# Side-chain swaps in a nanobody against a bacterial lipoprotein-sorting protein

The target is a bacterial outer membrane lipoprotein-sorting protein.

Target sequence: MGRAGLFFAVLLCLAPAVRAARQESSSEVKTLLDKVDRLYRSDRSWAQIQMEVITPDWRRTLLMDCWTEGLGKTFIRVLSPARDAGAATLRNGSEMWNYFPKINKVMKVPPSMMMGAWMGSDFTNDDLVKESTLINDYYGEFFVPAAPDAALHYLRLKPRQETISLWGAIELVIRRSDLLPVREDYYDEKGRLQRTMEFTDTAEMGGRTMPRVMKMVPLSKAGHSTVIRYLDARFDEALPGDTFTLRNLQRAKTNK

Starting nanobody, numbered sequentially along the chain: QVQLVESGGGLVQAGGSLRLSCAASGFTYTGGLRRWYRQAPGKEREWVAAIAGRFGDTYYADSVKGRFTISRDNAKNTVYLQMNSLKPEDTAVYYCNVVDPFGPSGGREYWGQGTQVTVSA

Predicted complex (target, then binder):
């Protein structure tokens, strides 16, 4: 269960940081955003994850190893099932490559395909390559929803003027007792809800208490969802020196 | 040197049970992905079951769900496959597989030499 956590916690909702803006969130809001931003991240990480992609026509469950370094490097390799094993994604900064073992081809994801699905899931390729953080790229305020729950914090995040973001707003719900996220709602620039992410099944991994299950639901695609389940995670442990390379991406897998 | 040694195979009548073991040595991460595969004569090797992660999440091929149970004993660095309600189509060589995410080149796989299971009608 990997730095896909960095990928899923940070990259799912944020645009690249670009311009300096002087709009500052309160100290309490910044503390909450920083905790959320760092929940699945470290200087080096590994995780083992299950990804279940659900559509009206099919359902697919993948087991994967995910490695990360900083905000800019991600390597993901599918371990199971056999028909998908060896498929891999390398990300360096804003660039991303996929390896397709059945045809033994490495393909760079072109800029025009960044809003396309990553591995057929409800996550986009752009979700993987964004180095955005909530604290740097968004201005946040507490708000009072129609039916407030005293056990929860409610934050509305707006992109800073210099931030290039798909989202006009993100509403983040955080549990007061442990400061863990429970929900993120993503709104477009016209205020329309576009996708939701729910965080559940809090557990101990890698010396951290974190939600191990994340469910992404795009509202424009009825019956679609992607569920990420962290099976294990380790933070700040050494990784092999060739982890984030095109050579490692092209390495054939023989699971026959 | 990583080694995987399967044991517990044999001949059993349909409806019977066997318990396979795979003892591992030469690596230190016991929470990694551990899998059982099988290969019948003339067929491709197929996946049977997996156990993964620190919480021991388990996964099964549809053909064995409800009949087979994968488990592990991390202190002994051993993974097990309890096979109940065996059928003649379960006849195969059963292989243990381990993925070590901390080995060279990220996620190196290791295979045992296999143990024969034969289920007679």
């Amino acid at each position: 269960m990997g730095r896909a956590g960095l990928f899923f916690a940070v990259l799912l909702c944020l645009a690249p940081a670009v311009r300096a803006a002087r709009q500052e969130s309160s100290s309490e809001v910044k503390t909450l955003l920083d905790k959320v931003d760092r929940l699945y991240r470290s200087d080096r990480s590994w995780a083992q994850i299950q990804m279940e992609v659900i559509t009206p026509d099919w359902r697919r469950t993948l087991l994967m190893d995910c490695w990360t370094e900083g905000l800019g490097k991600t390597f993901i390799r599918v371990l199971s099932p056999a028909r998908d094993a060896g498929a891999a994604t390398l990300r360096n900064g804003s660039e991303m490559w996929n390896y397709f073992p059945k045809i033994n081809k490495v393909m760079k994801v072109p800029p025009s395909m960044m809003m396309g699905a990553w591995m057929g899931s409800d996550f986009t390729n752009d979700d993987l390559v964004k180095e955005s953080t909530l604290i740097n790229d968004y201005y946040g305020e507490f708000f009072v929803p129609a039916a407030p729950d005293a056990a929860l914090h409610y934050l509305r995040l707006k992109p800073r003027q210099e931030t290039i973001s798909l989202w006009g707003a993100i509403e983040l719900v955080i549990r007061r007792s442990d400061l863990l996220p429970v929900r993120e709602d993503y709104y477009d620039e016209k205020g329309r809800l576009q996708r939701t992410m729910e965080f559940t099944d809090t557990a101990e991994m890698g010396g951290r208490t974190m939600p191990r299950v994340m469910k992404m639901v795009p509202l424009s695609k009825a019956g679609h969802s992607t569920v990420i389940r962290y099976l294990d995670a380790r933070f700040d442990e050494a990784l092999p020196g060739d982890t984030f390379t095109l050579r490692n991406l092209q390495r054939a897998k023989t699971n026959k | 040197q990583v080694q995987l040694v399967e044991s517990g195979g044999g001949l059993v009548q349909a409806g019977g049970s066997l318990r396979l073991s795979c003892a591992a040595s030469g690596f230190t991460y016991t929470g990694g992905l551990r899998r059982w595969y099988r290969q019948a004569p003339g067929k491709e090797r197929e996946w049977v079951a997996a156990i993964a992660g620190r919480f021991g999440d388990t996964y099964y091929a549809d053909s064995v769900k409800g009949r087979f149970t994968i488990s592990r004993d991390n202190a002994k660095n051993t993974v097990y496959l309890q096979m109940n309600s065996l059928k003649p189509e379960d006849t195969a060589v059963y292989y243990c597989n381990v993925v070590d995410p901390f080995g060279p080149s990220g996620g190196r796989e290791y295979w045992g030499q296999g143990t024969q299971v034969t289920v007679s009608a």

All structures and binding effects here are computed predictions, and none has been measured.

## Step 1: L33→F + D57→E

For the binder carrying L33→F + D57→E, predicted association with the target is on par with that of the parent sequence, meaning the best design so far. In CDR1, L33 rests against the target's L79, and phenylalanine keeps that contact while also reaching L63. In CDR2, glutamate does what aspartate did, forming a salt bridge with the target's R212 and lying against L231. Both swaps preserve the local chemistry, which may be why little changes. Neither is kept.

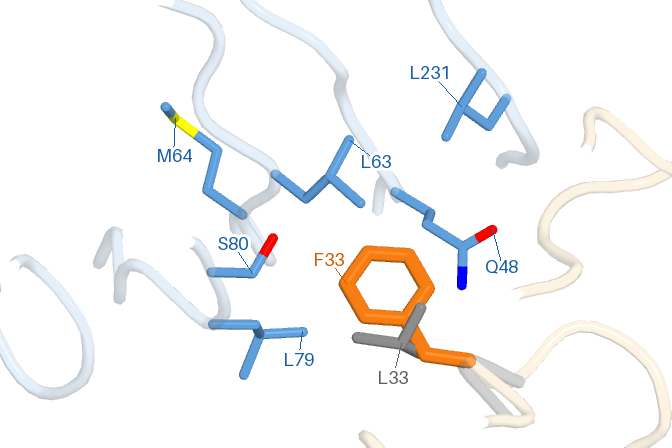
L33→F near target L63 and L79, with the old side chain in gray, the new one in orange and target residues in blue. Only one of the repeated predictions is pictured each time, with dashes for its possible hydrogen bonds; the text follows the consensus of the predictions, so the two can differ.

## Step 2: R54→G

Against the target, R54→G makes for an essentially unchanged binder in the prediction. This CDR2 arginine hydrogen bonds to the backbone of target E204, touches M205 and D232, and pairs its own backbone with that of L231. Glycine retains only the backbone pairing, while the binder's A52 gains a contact with L231. The main chain seems to matter more here than the side chain. The parent keeps R54.

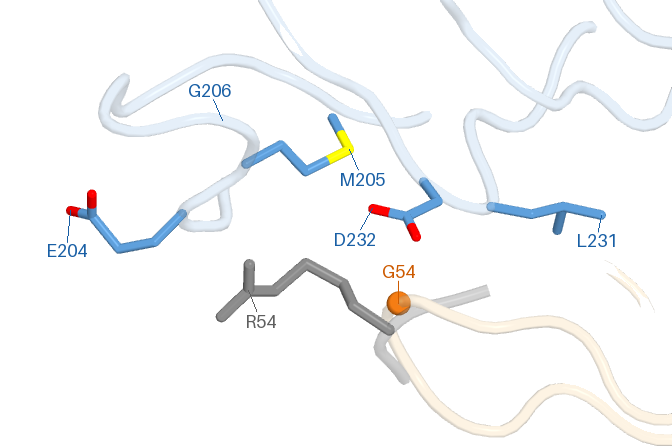
R54→G with target E204, M205, L231 and D232.

## Step 3: L33→Y + F55→W

In the model, L33→Y + F55→W renders the binder far less sticky toward the target. No reliable bound arrangement emerges, so there are no new contacts to inspect. In the parent, F55 of CDR2 sits against the target's A203, M205 and R212, and L33 meets L79. Tryptophan may be too bulky for the first site, or a tyrosine hydroxyl may be unwelcome at the second. The pair cannot tell us which, and both are dropped.

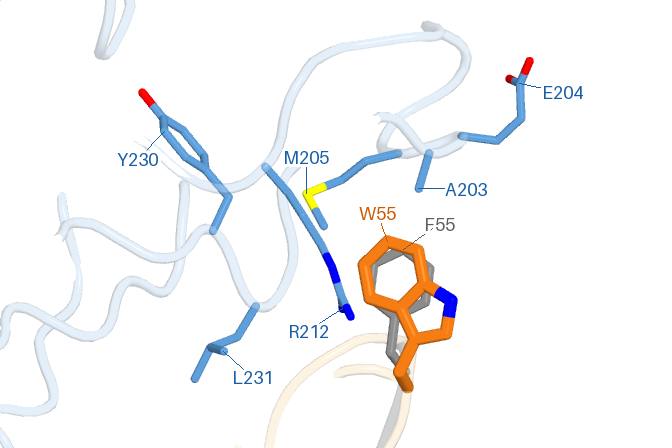
F55→W with target A203, M205 and R212.

## Step 4: Y29→F + F102→I

The Y29→F + F102→I variant looks like a much worse binder than the parent sequence in the prediction, and its placement on the target is uncertain. Y29 in CDR1 and F102 in CDR3 both lean on the target's W46 and R234, and Y29 also hydrogen bonds to D232. One swap removes the bonding hydroxyl, and the other trades a flat ring for a branched side chain. Tryptophan and arginine both make good partners for aromatic rings, so either loss could hurt. The parent stays.

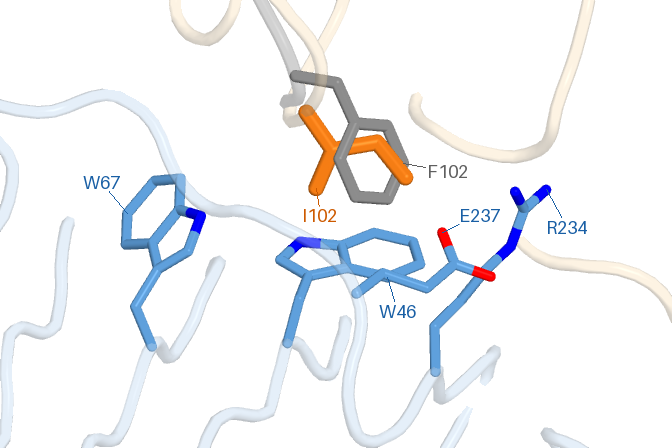
F102→I with target W46, W67, R234 and E237.

## Step 5: P101→N + E109→Y

With P101→N + E109→Y, predicted association is strongly disfavored relative to the parent sequence, and the model settles on no convincing complex. Both positions are in CDR3. P101 lies against the target's W46 and makes a backbone hydrogen bond to W67, whereas E109 only brushes K253. Those contacts make the loss of proline the likelier culprit, but this step does not isolate it. Both swaps are discarded.

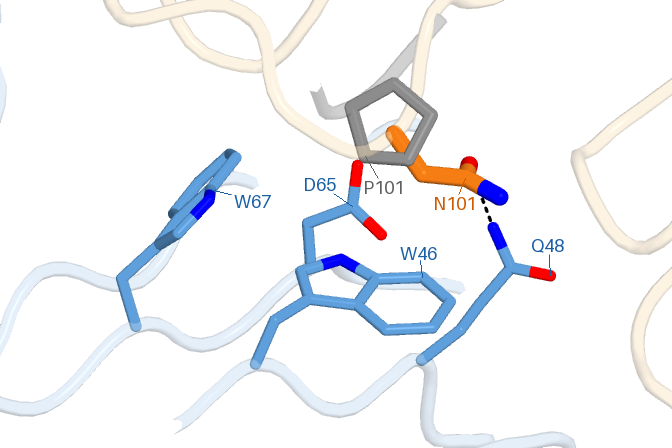
P101→N with target W46, Q48, D65 and W67.

## Step 6: E109→D

E109→D makes for a binder of about the same predicted strength. The shorter acid trades a glancing contact with the target's K253 for equally faint ones with T254 and N255, and the binder's W111 picks up N255. This edge of the interface, at the target's C-terminal end, appears to tolerate a small rearrangement. The swap is not adopted.

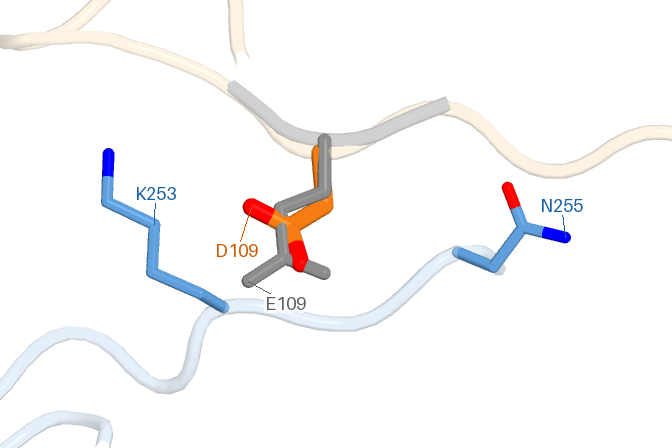
E109→D with target K253 and N255.

## Step 7: P101→Y

By itself, P101→Y leaves the binder far less sticky in the prediction, with no trustworthy binding pose. Proline offers a compact ring to the target's W46 and restricts the backbone that bonds to W67. Tyrosine is larger and lacks that restraint. Since the asparagine variant also fared badly, the likely requirement is proline's particular shape and stiffness. P101 stays.

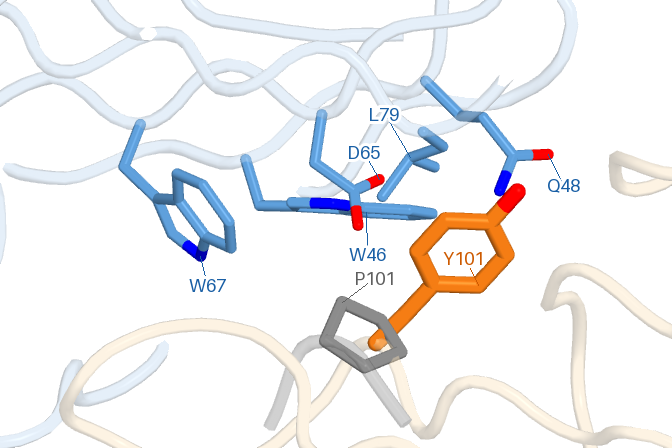
P101→Y, laid onto the parent's pose, with target W46, D65 and W67.

## Step 8: R54→F

The R54→F variant is predicted to be neither a better nor a worse binder than the parent sequence. Phenylalanine keeps the backbone pairing with target L231 and the contact with D232, but gives up E204 and M205. Arginine, glycine and phenylalanine all come out about even and all share that pairing, which supports a mainly backbone role for position 54. The parent is unchanged.

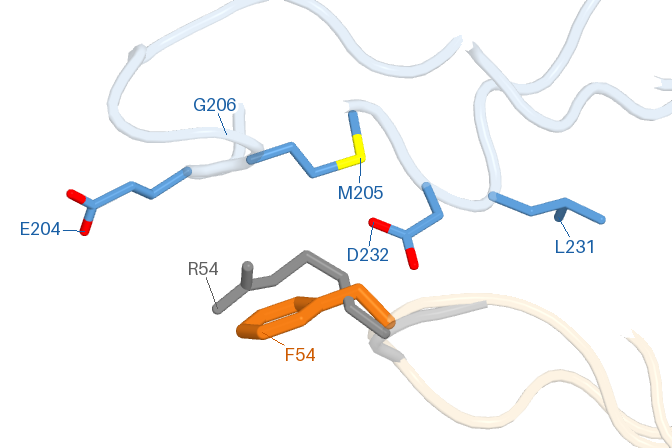
R54→F with target E204, M205, L231 and D232.

## Step 9: R108→E

For the binder carrying R108→E, predicted association is favored over the parent sequence. The CDR3 arginine has no lasting contact with the target, while glutamate forms a salt bridge with R251, on a target helix. The binder's Y37 also gains a contact with K256, and its E109 one with T254.

This end of the target carries R251, K253 and K256, so reversing the charge plausibly replaces repulsion with attraction. R108→E joins the parent sequence.

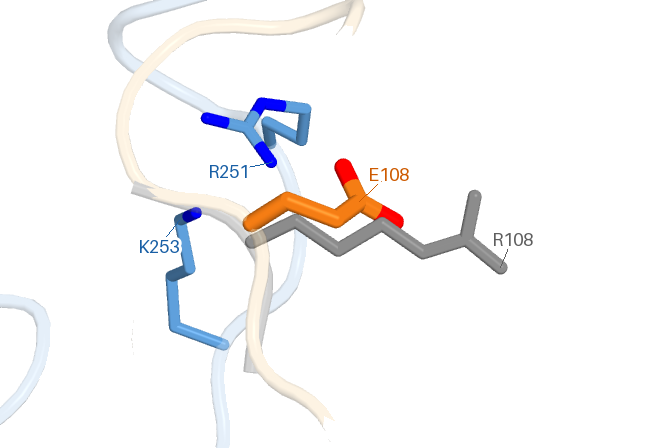
R108→E with target R251 and K253.

## Step 10: Y29→F + Y59→Q

Against the target, Y29→F + Y59→Q makes for a worse binder in the calculation. F29 still meets the target's W46 and R234 but cannot hydrogen bond to D232. In CDR2, Y59 hydrogen bonds to target Q50 and touches L63, whereas glutamine only grazes Q50. The binder's Y37 also loses K256. Each tyrosine combines a ring with a bonding hydroxyl, and neither replacement does both jobs, though their shares of the loss are unknown. Both tyrosines remain.

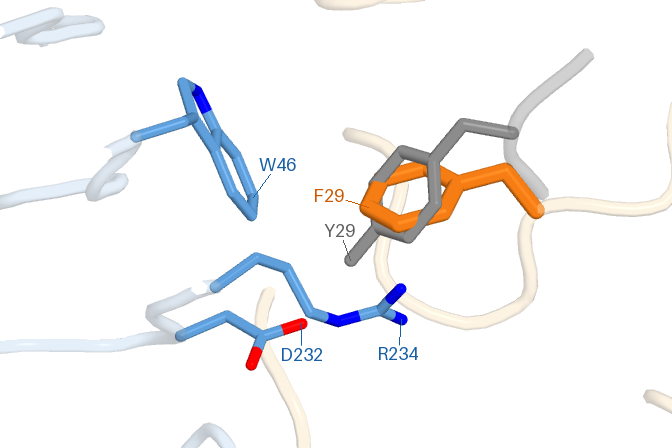
Y29→F with target W46, D232 and R234.

## Step 11: G32→N + G107→A

G32→N + G107→A renders the modelled binder less sticky toward the target. In CDR1, asparagine skims the target's Q48 much as glycine does. In CDR3, A107 gains a contact with target W67 but loses glycine's backbone hydrogen bond to K253, and neighboring G106 loses its bond to R251.

New contacts from binder Y29 to target D232 and from binder R35 to target S80 do not make up the difference. A shifted CDR3 backbone could be responsible, although the swap at 32 cannot be excluded. Neither goes forward.

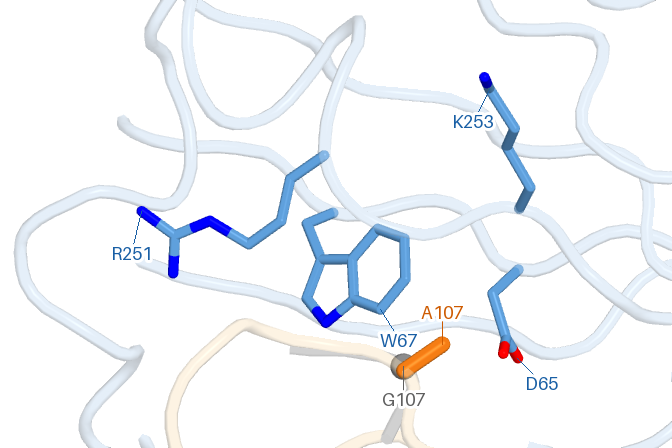
G107→A with target W67, R251 and K253.

## Step 12: G31→Y + F55→L

The G31→Y + F55→L variant looks, by prediction, like a far worse binder than the parent sequence. Tyrosine adds considerable bulk to CDR1 yet makes only marginal contact with the target's Q48, D232 and R234. Leucine at 55 keeps target R212 but loses A203 and M205. Incomplete coverage of that patch is one plausible cause, and strain from replacing a glycine is another. The pair is set aside.

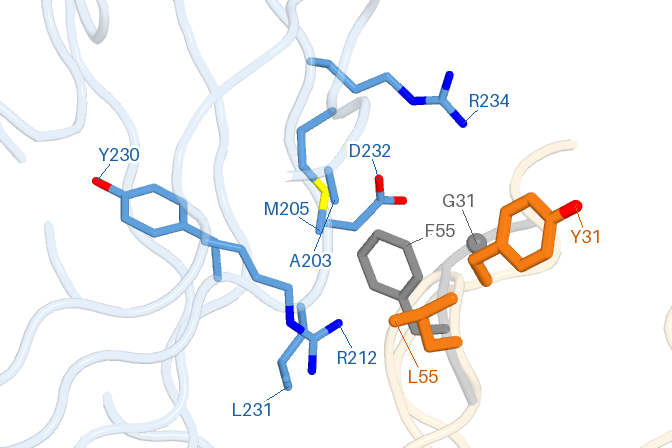
F55→L and G31→Y with target A203, M205, R212, D232 and R234.

## Step 13: G106→I + E109→N

With G106→I + E109→N, association is predicted to be favored over the parent sequence. G106 offers only a backbone hydrogen bond to the target's R251. Isoleucine gives that up and nestles against W67 and F75 on the target's strands and P240 and T243 on a loop. N109 keeps target T254 and adds N255. Elsewhere, binder F102 gains target E237, while binder Y37 and S105 lose their packing against K256 and R251, respectively.

Covering a largely nonpolar patch with isoleucine is the natural explanation, but it is not tested apart from the asparagine. Both swaps are carried forward.

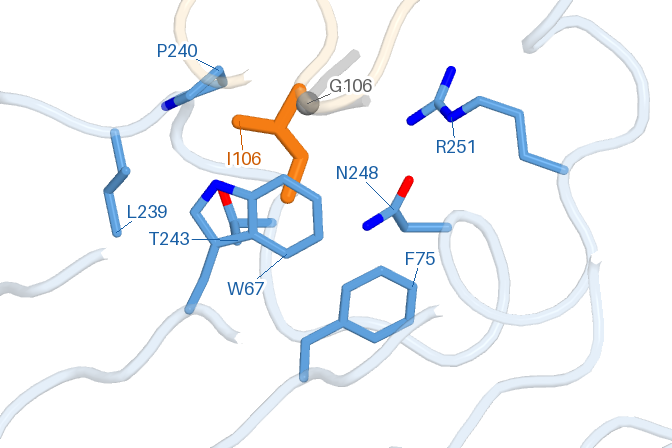
G106→I with target W67, F75, P240 and T243.

## Step 14: G32→F + V99→R

G32→F + V99→R makes for a better predicted binder. V99 in CDR3 hardly reaches the target's D65 and L79. Arginine is long enough to form a salt bridge with D65 while resting against L79. F32 makes just a light contact with target R234, where glycine had no steady partner.

The surroundings adjust too. Binder Y29 shifts its packing from W46 to D232, R54 gains a backbone hydrogen bond to D232, and Y59 reaches L231. Binder L33 and R35 both let go of L79. The new charge pair seems the likelier source of the gain, though F32 may contribute. Both enter the parent sequence.

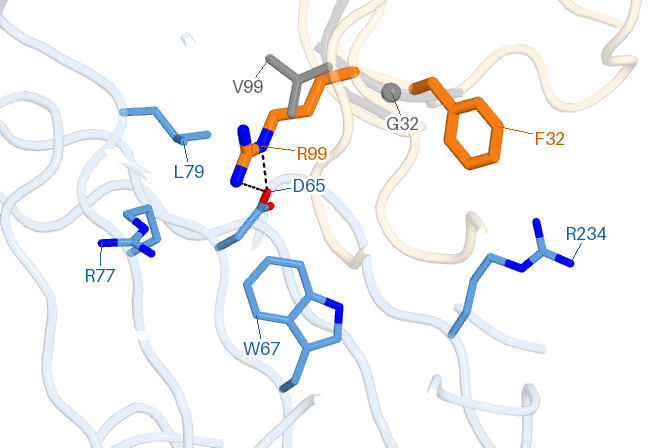
V99→R and G32→F with target D65, L79 and R234.

## Step 15: F55→A

In the prediction, F55→A leaves the binder less sticky toward the target. The ring spans the target's A203, M205 and R212, whereas alanine only brushes R212 and L231. Next door, binder R54 loses M205 and its hydrogen bonds to E204 and D232, although binder G53 gains a backbone bond to Q48.

This single swap shows that F55 matters in the model, probably both for covering the patch and for positioning CDR2. The leucine and tryptophan variants fit that reading, though each carried a second swap. F55 is retained.

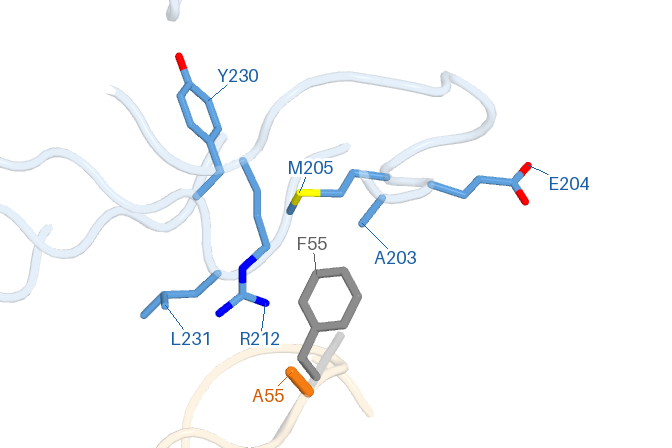
F55→A with target A203, M205, R212 and L231.

## Step 16: Y29→H + G103→D

The Y29→H + G103→D variant is predicted to bind far worse than the parent sequence. Histidine touches and hydrogen bonds to the target's R234 but loses tyrosine's hold on D232. In CDR3, aspartate only grazes target P240, as glycine does. Binder F102 loses E237 and N109 loses its hydrogen bond to the K256 backbone, while G53 gains one to Q48.

The missing D232 bond may matter, as may an acid placed near the target's E237, but the contacts do not fully explain so large a drop. Neither swap is kept.

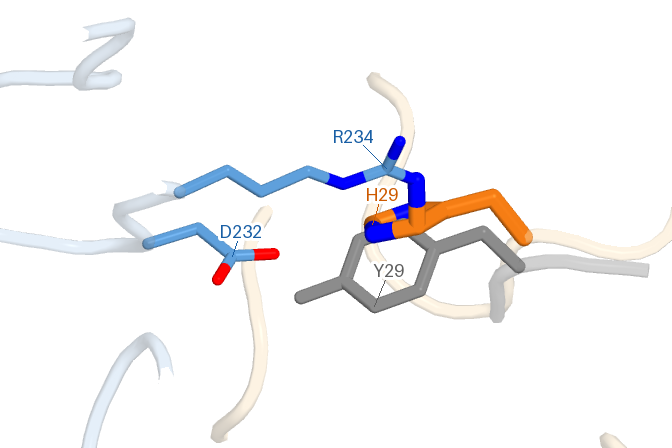
Y29→H with target D232 and R234.

## The final design and what the target wants

The best design comes from step 14 and carries G32→F + V99→R + G106→I + R108→E + E109→N. It is predicted to bind far better than the starting nanobody, with a confidently modelled interface.

Final sequence: QVQLVESGGGLVQAGGSLRLSCAASGFTYTGFLRRWYRQAPGKEREWVAAIAGRFGDTYYADSVKGRFTISRDNAKNTVYLQMNSLKPEDTAVYYCNVRDPFGPSIGENYWGQGTQVTVSA

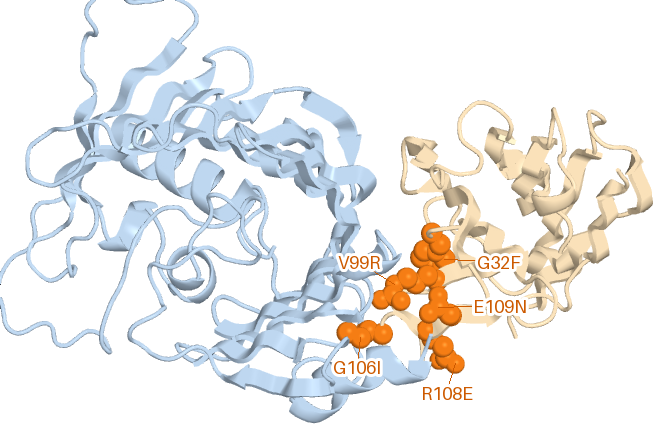
The whole final complex, with the target in pale blue, the binder in pale orange and the side chains that differ from the start as orange spheres.

The predictions favor a CDR3 that covers the target's aromatic residues: proline at 101 against W46 and W67, phenylalanine at 102 against W46 and R234, and isoleucine at 106 against W67 and F75. They also favor matching local charges, with arginine at 99 for target D65 and an acid at 57 for target R212. Glutamate is preferred to arginine at 108, near the target's basic end, although its salt bridge is not among the final design's main contacts.

In the other loops, the favored side chains are phenylalanine at 55 over target A203, M205 and R212, and tyrosines at 29 and 59 to hydrogen bond with D232 and Q50. Position 54 is permissive in the variants tried, all of which keep its backbone paired with target L231.

The clearest things to avoid are replacing P101 and shrinking F55, since single swaps at each weaken predicted binding. Changes to Y29, G31, Y59, F102, G103 and G107 also call for caution, but that evidence, like the support for R99 and I106, comes only from paired swaps.